A tyrosine sits on a helix of universal stress protein F from Pseudomonadota, just past a stretch containing two prolines. It is a landmark of the site addressed here by a 63-residue, three-helix minibinder.

Target: MSRMILVPIDISDKEFTERIISHVESEARIDDAEVHFLSVIPSLPYYASLGMAYTAELPGMDELREGTETQLKELAKQFSIPEDRKHFHVAEGSPKDKILALAKSLPADLVIIASHRPDITTYLLGSNAAAVVRHAECSVLVVR

Starting binder: HFTAEEREEQGEMIFDYFKHRFFFYKDNPKKIEILADIMIKLMILIGYSEEEGREFVEVAKNI

A model of the two together, with the target as the first chain:
Amino acid sequence: MSRMILVPIDISDKEFTERIISHVESEARIDDAEVHFLSVIPSLPYYASLGMAYTAELPGMDELREGTETQLKELAKQFSIPEDRKHFHVAEGSPKDKILALAKSLPADLVIIASHRPDITTYLLGSNAAAVVRHAECSVLVVR
Amino acid sequence: HFTAEEREEQGEMIFDYFKHRFFFYKDNPKKIEILADIMIKLMILIGYSEEEGREFVEVAKNI
Repeated sequence: MSRMILVPIDISDKEFTERIISHVESEARIDDAEVHFLSVIPSLPYYASLGMAYTAELPGMDELREGTETQLKELAKQFSIPEDRKHFHVAEGSPKDKILALAKSLPADLVIIASHRPDITTYLLGSNAAAVVRHAECSVLVVR
Repeated sequence: HFTAEEREEQGEMIFDYFKHRFFFYKDNPKKIEILADIMIKLMILIGYSEEEGREFVEVAKNI
């Protein structure tokens, strides 16, 4: 039985996506794996929502999910993987939590993620890759 | 107020949220301006300076 590989994609950061393509293709070729692409629409902490009264002018979650799914499928065309072995997932919430939840529910045999953050990482905790490595019940390939 | 570690974790959540929205609104300068104002206010709320908040916005817009 072929493996299930989970590939979180940050659709807003094409540079990191480009770095993982060759790694994903290589792993998927080994055993004709099923590749599950995930994009997470980040949500805000509770306290931030209290201060955002004028965010009502932003699109609703249905529009964001639809647009995110469309962009995810477009980016996935860059992967030389047969279409019947590509699967698409969109979630809303904390990226690390949603990655871990999907990895468990598939279940995933491998998670492939990029670890790099923008140059501002000295001021921010780079927590998503670290949390996935710490808590995943399967192998994790962190692309640097 | 947050500890430095808590602030950095909360800052990452805020950064990720606005980076995603900046991508979707990249062709709408008015919405980008609204999002940037909110992002700066939230970064200040959790303990960053205004200058740091502006730096976060510029990075998030240009990824």

All structures and outcomes here are computed, with no affinity measurement behind them. Each candidate alters the running best, initially the starting binder. Substitutions are always in the binder, and the residues it touches are the target's.

The first candidate carries E12Q and D16F in helix 1, where Glu12 hydrogen-bonds to the target's Ser127 and Asp16 rests on its Pro42. Which binds more tightly in the model, this variant or the running best?

Prediction: The running best. Gln12 bonds to the Gly126 backbone instead, and Phe16 reaches Pro42 and His116. The binder's Phe15 slips off Ile120 and Leu124, so the added bulk may displace useful packing.

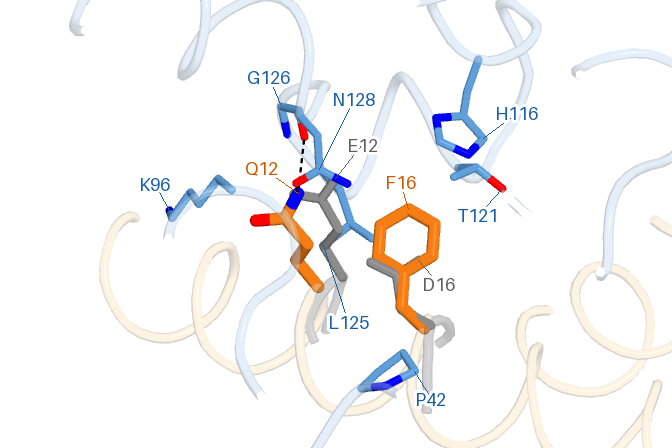
E12Q and D16F near target Pro42, His116 and Gly126, with old side chains gray, new ones orange and target residues blue. These views use one predicted model apiece and draw its polar contacts as dashes; the text goes by what most predictions agree on, which may be fewer bonds.

The binder's Gly11 only grazes Leu124, while Glu12 lies against Gly126 and Ser127. Would you expect G11N with E12R to help engagement?

Prediction: No, it should hinder engagement severely. Asn11 meets Leu125, Arg12 lies against Asn128 near the like-charged Lys96, and the binder's Phe15 again leaves Ile120 and Leu124. A side chain at position 11 may unseat the helix, though the two effects cannot be separated.

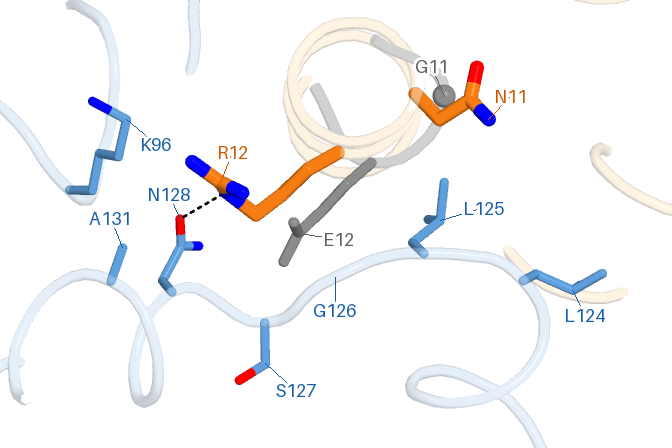
G11N and E12R near target Lys96, Leu125 and Asn128.

In binder helix 2, Leu42 packs against Leu44, Ala48 and Met52; in helix 3, Glu55 brushes Tyr123. True or false: L42W with E55Y changes predicted binding very little.

Prediction: False; binding deteriorates. Trp42 trades Ala48 for Tyr47, and Tyr55 reaches Tyr123 and the Asp119 backbone. The binder's Phe2 and Gln10 lose their packing on Tyr47, suggesting that the large indole crowds its neighbours.

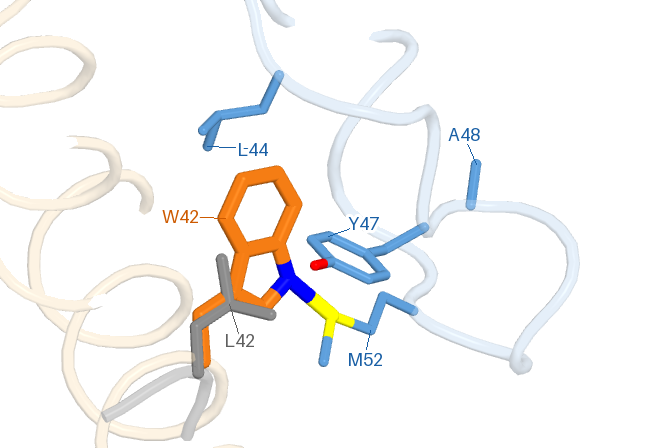
L42W among target Leu44, Tyr47, Ala48 and Met52.

His20 in binder helix 1 nestles against Ile11, Ile41 and Pro42 and hydrogen-bonds to Thr68. Ile34 in helix 2 skims Glu57. Would H20G with I34Q be a gain or a loss?

Prediction: A loss. Gly20 scarcely reaches Ser12, and Gln34 finds no lasting partner. Removing a ring that both packs and hydrogen-bonds is the likely cost, and glycine also tends to weaken helices.

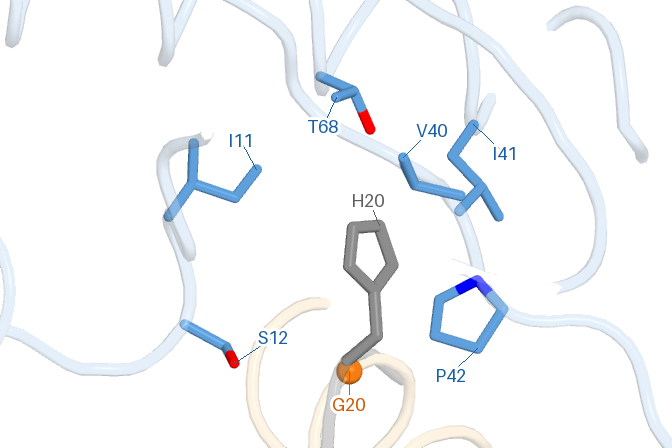
H20G near target Ile11, Ile41, Pro42 and Thr68.

The binder's Asp16 touches Pro42, and Tyr17 covers Pro42, Ser43 and Leu44. State whether D16E with Y17F is favourable or unfavourable.

Prediction: Neither; it looks neutral and is not kept. Glu16 adds a hydrogen bond to Asn128, and Phe17 retains the old packing while reaching Met52. Both preserve the original chemistry, and the tyrosine hydroxyl seems dispensable.

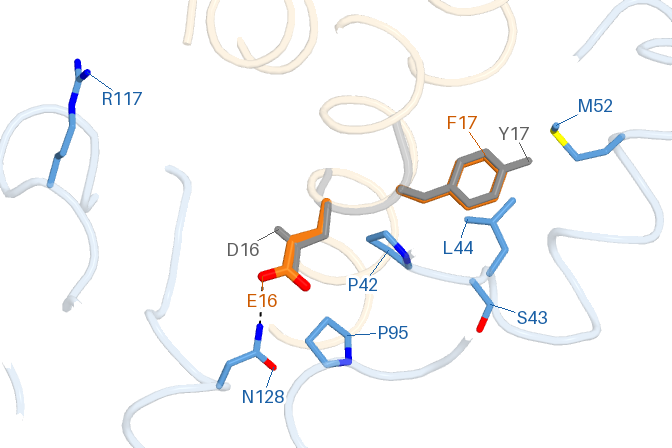
D16E and Y17F near target Pro42, Ser43, Leu44 and Asn128.

In binder helix 1, Ile14 lightly touches Leu44, and Phe15 packs against Ile120 and Leu124. Does the I14V, F15V variant outperform the running best?

Prediction: No, it underperforms. Val14 has no steady contact, and Val15 keeps only Leu124. Valine is probably too short to cover this hydrophobic patch, and its branching suits a helix poorly.

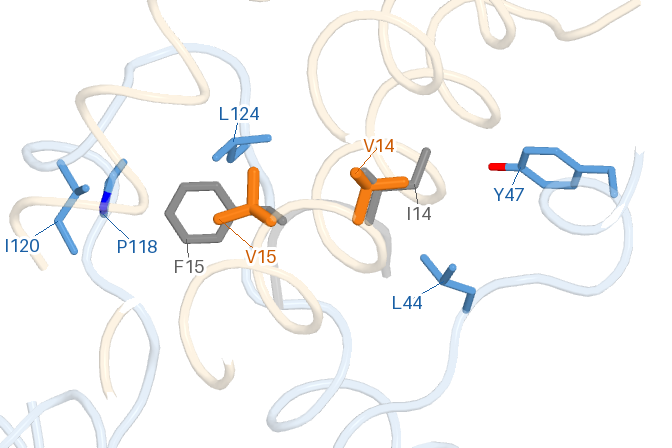
I14V and F15V near target Leu44, Ile120 and Leu124.

The binder's Glu9 forms a salt bridge with Lys96. Its Lys19 forms another with Asp10 and hydrogen-bonds to Ser12. Compare the E9D, K19R variant with the running best: which is expected to bind more tightly?

Prediction: The running best. Arg19 preserves both interactions, but Asp9 loses Lys96. The shorter acid probably cannot span the gap, so keeping the charge may not be enough.

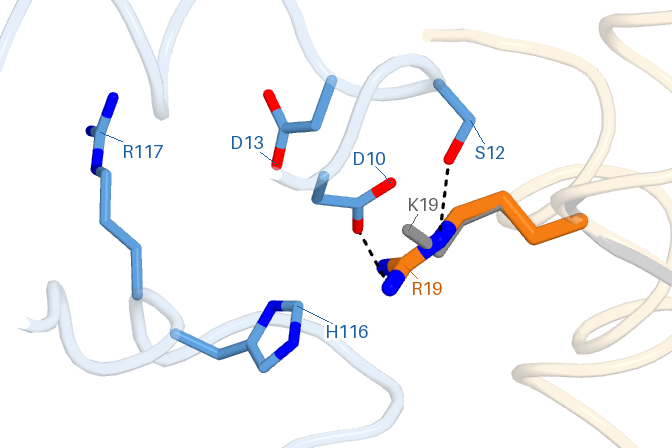
K19R near target Asp10 and Ser12.

The binder's Gln10 packs against and hydrogen-bonds to Tyr47, while Asp16 sits on Pro42. Would you expect Q10V with D16Y to help?

Prediction: No, it should hinder engagement. Val10 keeps the packing without the hydrogen bond, and Tyr16 adds packing and a hydrogen bond with His116. The lost bond may matter, or an aromatic may fit position 16 poorly, as the Phe16 candidate also hints.

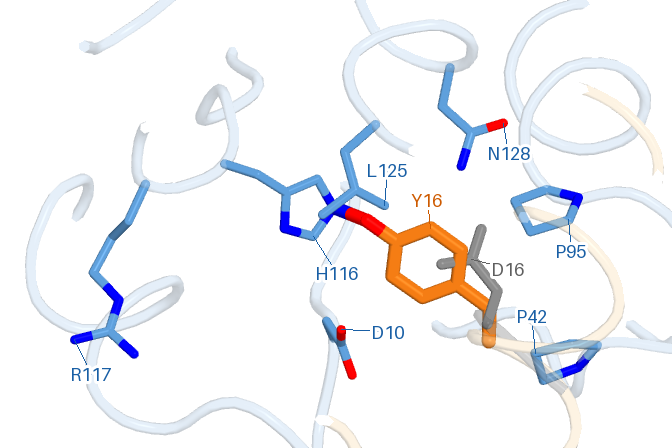
D16Y near target Pro42 and His116.

Ile38 in binder helix 2 touches Met52, and Phe56 in helix 3 lies against Tyr123 and Leu124. True or false: I38K with F56L changes predicted binding very little.

Prediction: False; binding improves, and this becomes the running best. Lys38 keeps Met52 and forms a salt bridge with Glu57, while Leu56 retains both partners. The binder's Phe18 and Tyr48 also gain packing on Met52 and Tyr123, respectively. The charge pair or a closer fit around the smaller leucine could be responsible.

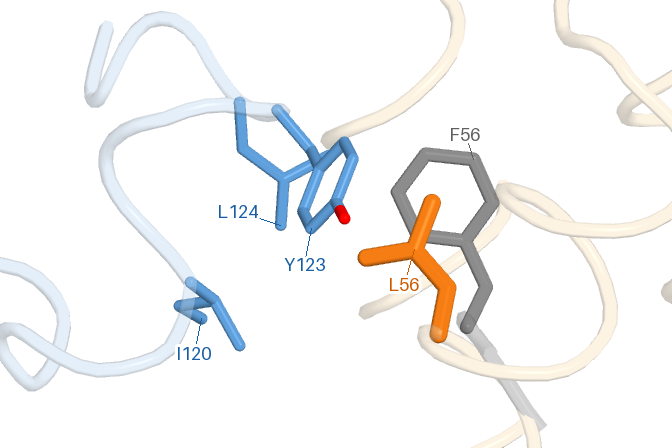
F56L near target Ile120, Tyr123 and Leu124.

The binder's Gln10 still bonds to Tyr47, and Phe24, late in helix 1, touches Ile11, Leu64, Gly67 and Thr68. Would Q10N with F24L be a gain or a loss?

Prediction: Neither one, so the running best stays. Asn10 preserves the hydrogen bond and packing. Leu24 keeps only Ile11 and Gly67, but the binder's Arg21 and Tyr25 pick up Leu64, which may compensate.

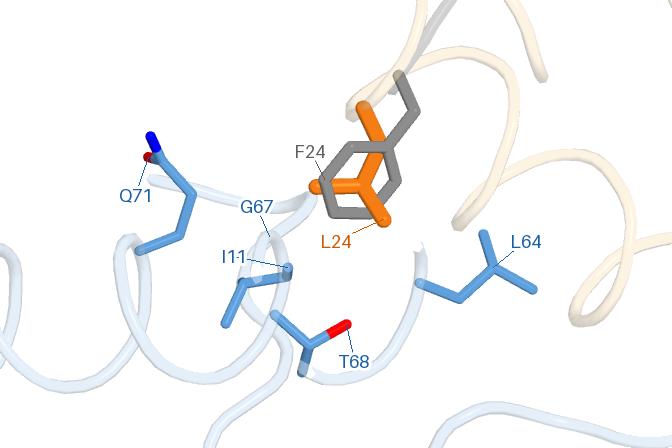
F24L near target Ile11, Leu64, Gly67 and Thr68.

Glu8 in binder helix 1 lies along Tyr123, Leu124 and Leu125, with a backbone-to-backbone hydrogen bond to the last. Glu12 bonds to His116 and Ser127. State whether E8M with E12S is favourable or unfavourable.

Prediction: Neither; it looks neutral and is set aside. Met8 reproduces the glutamate's contacts, suggesting that length matters more than charge there. Ser12 bonds only to the Leu125 backbone, so the network around Glu12 appears replaceable.

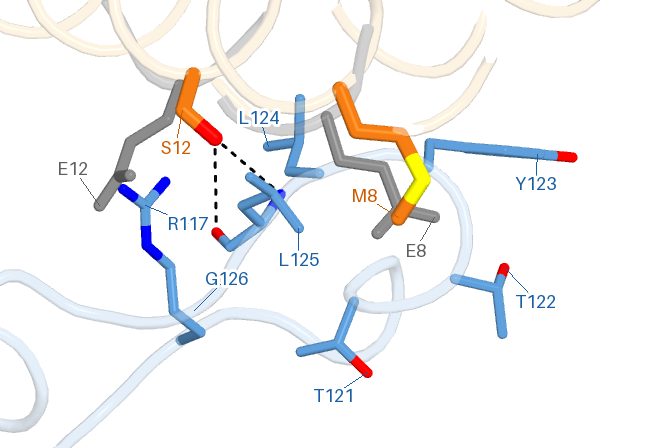
E8M and E12S beside target Tyr123, Leu124 and Leu125.

The binder's Tyr17 covers Pro42, Ser43 and Leu44, and its terminal Ile63 touches Asp13. Is it correct that the Y17F, I63N variant outperforms the running best?

Prediction: Correct, and it becomes the running best. Phe17 keeps the same partners, while Asn63 hydrogen-bonds to Arg117. A polar end plausibly suits these charged surroundings better than isoleucine. Y17F was neutral alongside D16E, which points toward I63N without isolating it.

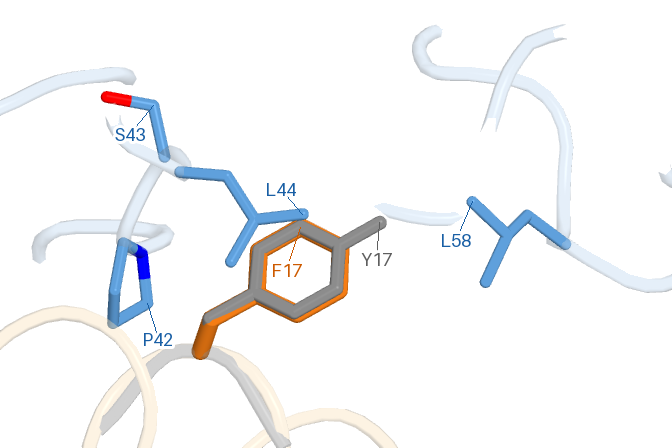
Y17F against target Pro42, Ser43 and Leu44.

In binder helix 1, Met13 rests on Pro45, and Lys19 engages Asp10 and Ser12. Which binds more tightly in the model, the M13Q, K19H variant or the running best?

Prediction: The running best. Gln13 still touches Pro45, and His19 bonds to Ser12, but the Asp10 salt bridge disappears. Histidine, shorter and usually uncharged, is probably a poor partner for that acid.

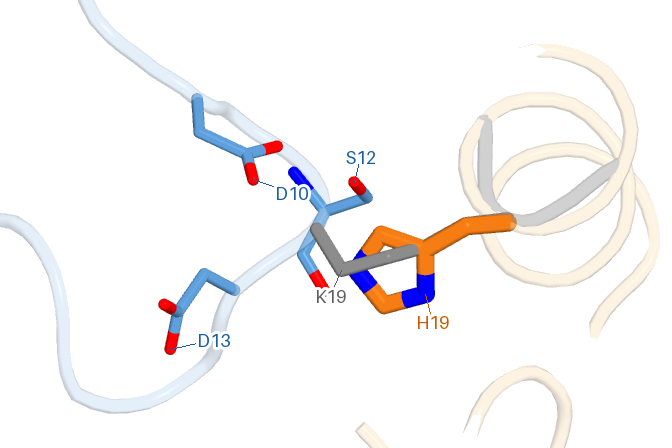
K19H near target Asp10, Ser12 and Asp13.

The binder's Lys19 pairs with Asp10, and Tyr25 in the same helix touches Pro59. Would you expect K19H with Y25F to help?

Prediction: No, it should hinder engagement. Phe25 keeps Pro59 and adds Leu58, while His19 again holds Ser12 without Asp10. Both His19 candidates also lose a hydrogen bond from the binder's Asp16 to Asn128, strengthening the case against their shared substitution.

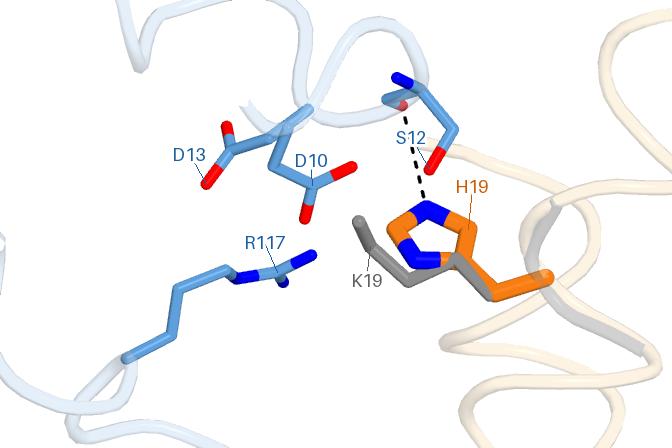
K19H beside target Asp10, Ser12 and Arg117.

The binder's Glu8 runs along Tyr123 to Leu125, and Gly11 just grazes Leu124. True or false: E8D with G11K changes predicted binding very little.

Prediction: False; binding deteriorates. Asp8 only brushes Tyr123 and loses the backbone bond to Leu125, and Lys11 gains no stable partner. Aspartate may be too short, or a side chain at position 11 may push the helix off this loop.

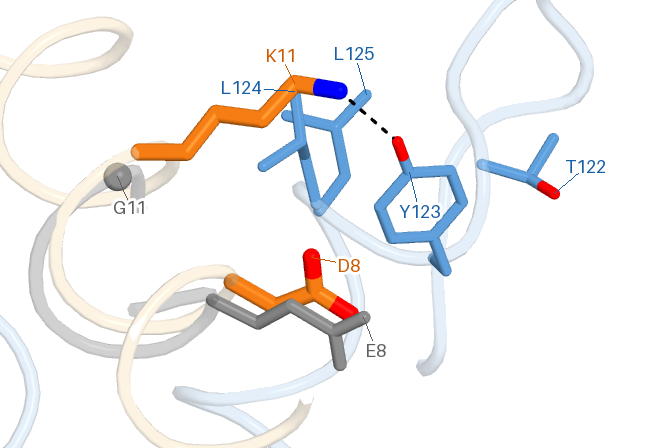
E8D and G11K near target Tyr123, Leu124 and Leu125.

Early in binder helix 1, Glu5 touches Leu125, and Glu8 lies along Tyr123 to Leu125. Would E5Y with E8M be a gain or a loss?

Prediction: Neither one, and the pair is not kept. Tyr5 and Met8 reproduce the old contacts, including the backbone bond. Glutamate's carbon chain apparently supplies enough packing already.

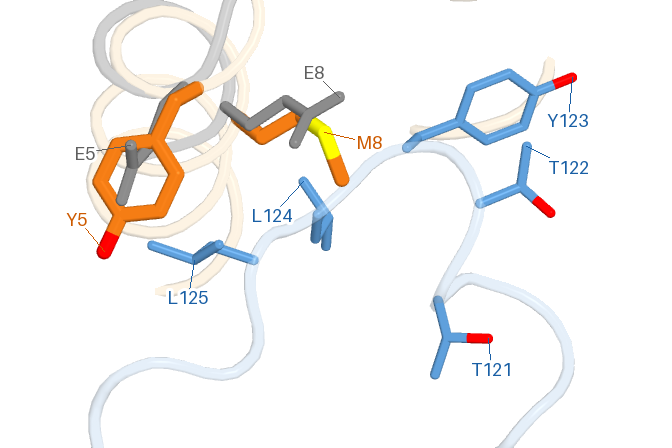
E5Y and E8M near target Tyr123, Leu124 and Leu125.

The binder's Glu12 bonds to His116, Gly126 and Ser127. Its loop residue Tyr48 packs against Tyr123 and bonds to that residue's backbone. State whether E12R with Y48F is favourable or unfavourable.

Prediction: Neither; it looks neutral, and the running best stands. Arg12 keeps a bond to the Gly126 backbone and lies along Leu125 and Asn128, while Phe48 shifts to Leu124. Arginine is tolerated here, so the earlier severe loss may owe more to G11N, although the surrounding sequence differs.

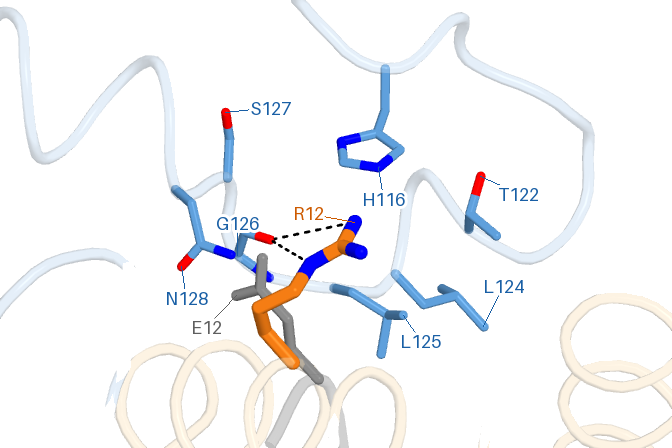
E12R near target Leu125, Gly126, Ser127 and Asn128.

The best design overall carries Y17F, I38K, F56L and I63N. It is predicted to bind better than the start, with a confidently modelled interface.

Final binder: HFTAEEREEQGEMIFDFFKHRFFFYKDNPKKIEILADKMIKLMILIGYSEEEGRELVEVAKNN

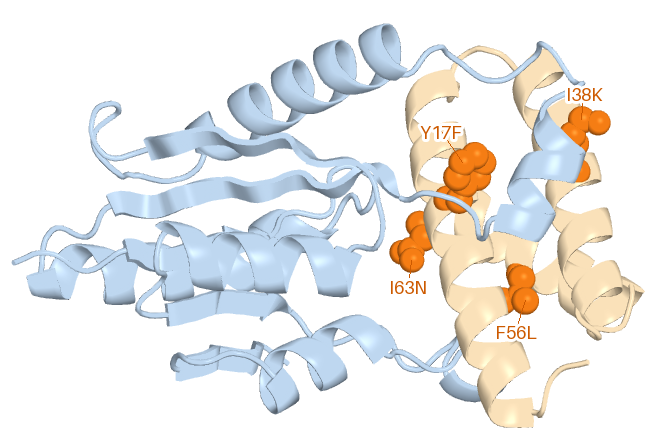
The final complex, with the target pale blue, the binder pale orange and side chains that differ from the start as orange spheres.

The predictions favor an interface carried mainly by binder helix 1. It wants a large hydrophobe at position 15 against Ile120 and Leu124, an aromatic at 17 over Pro42 to Leu44, and histidine at 20 between Ile11, Pro42 and Thr68. Long charged side chains, Glu9 and Lys19, reach the target's Lys96 and Asp10. An amide at 10 suits Tyr47, and a long side chain at 8 follows the Leu125 loop, while positions 5, 12 and 24 look more forgiving.

Elsewhere, the predictions favor leucine at binder positions 42 and 56, asparagine at 63 beside Arg117, and lysine at 38, although in the final model that lysine packs against Met52 and Thr55 without its salt bridge. They count against replacing Gly11, aromatics at 16, tryptophan at 42, histidine at 19, and shortening positions 8, 9, 15 or 20. Since every substitution comes with a partner, each of these preferences remains an inference.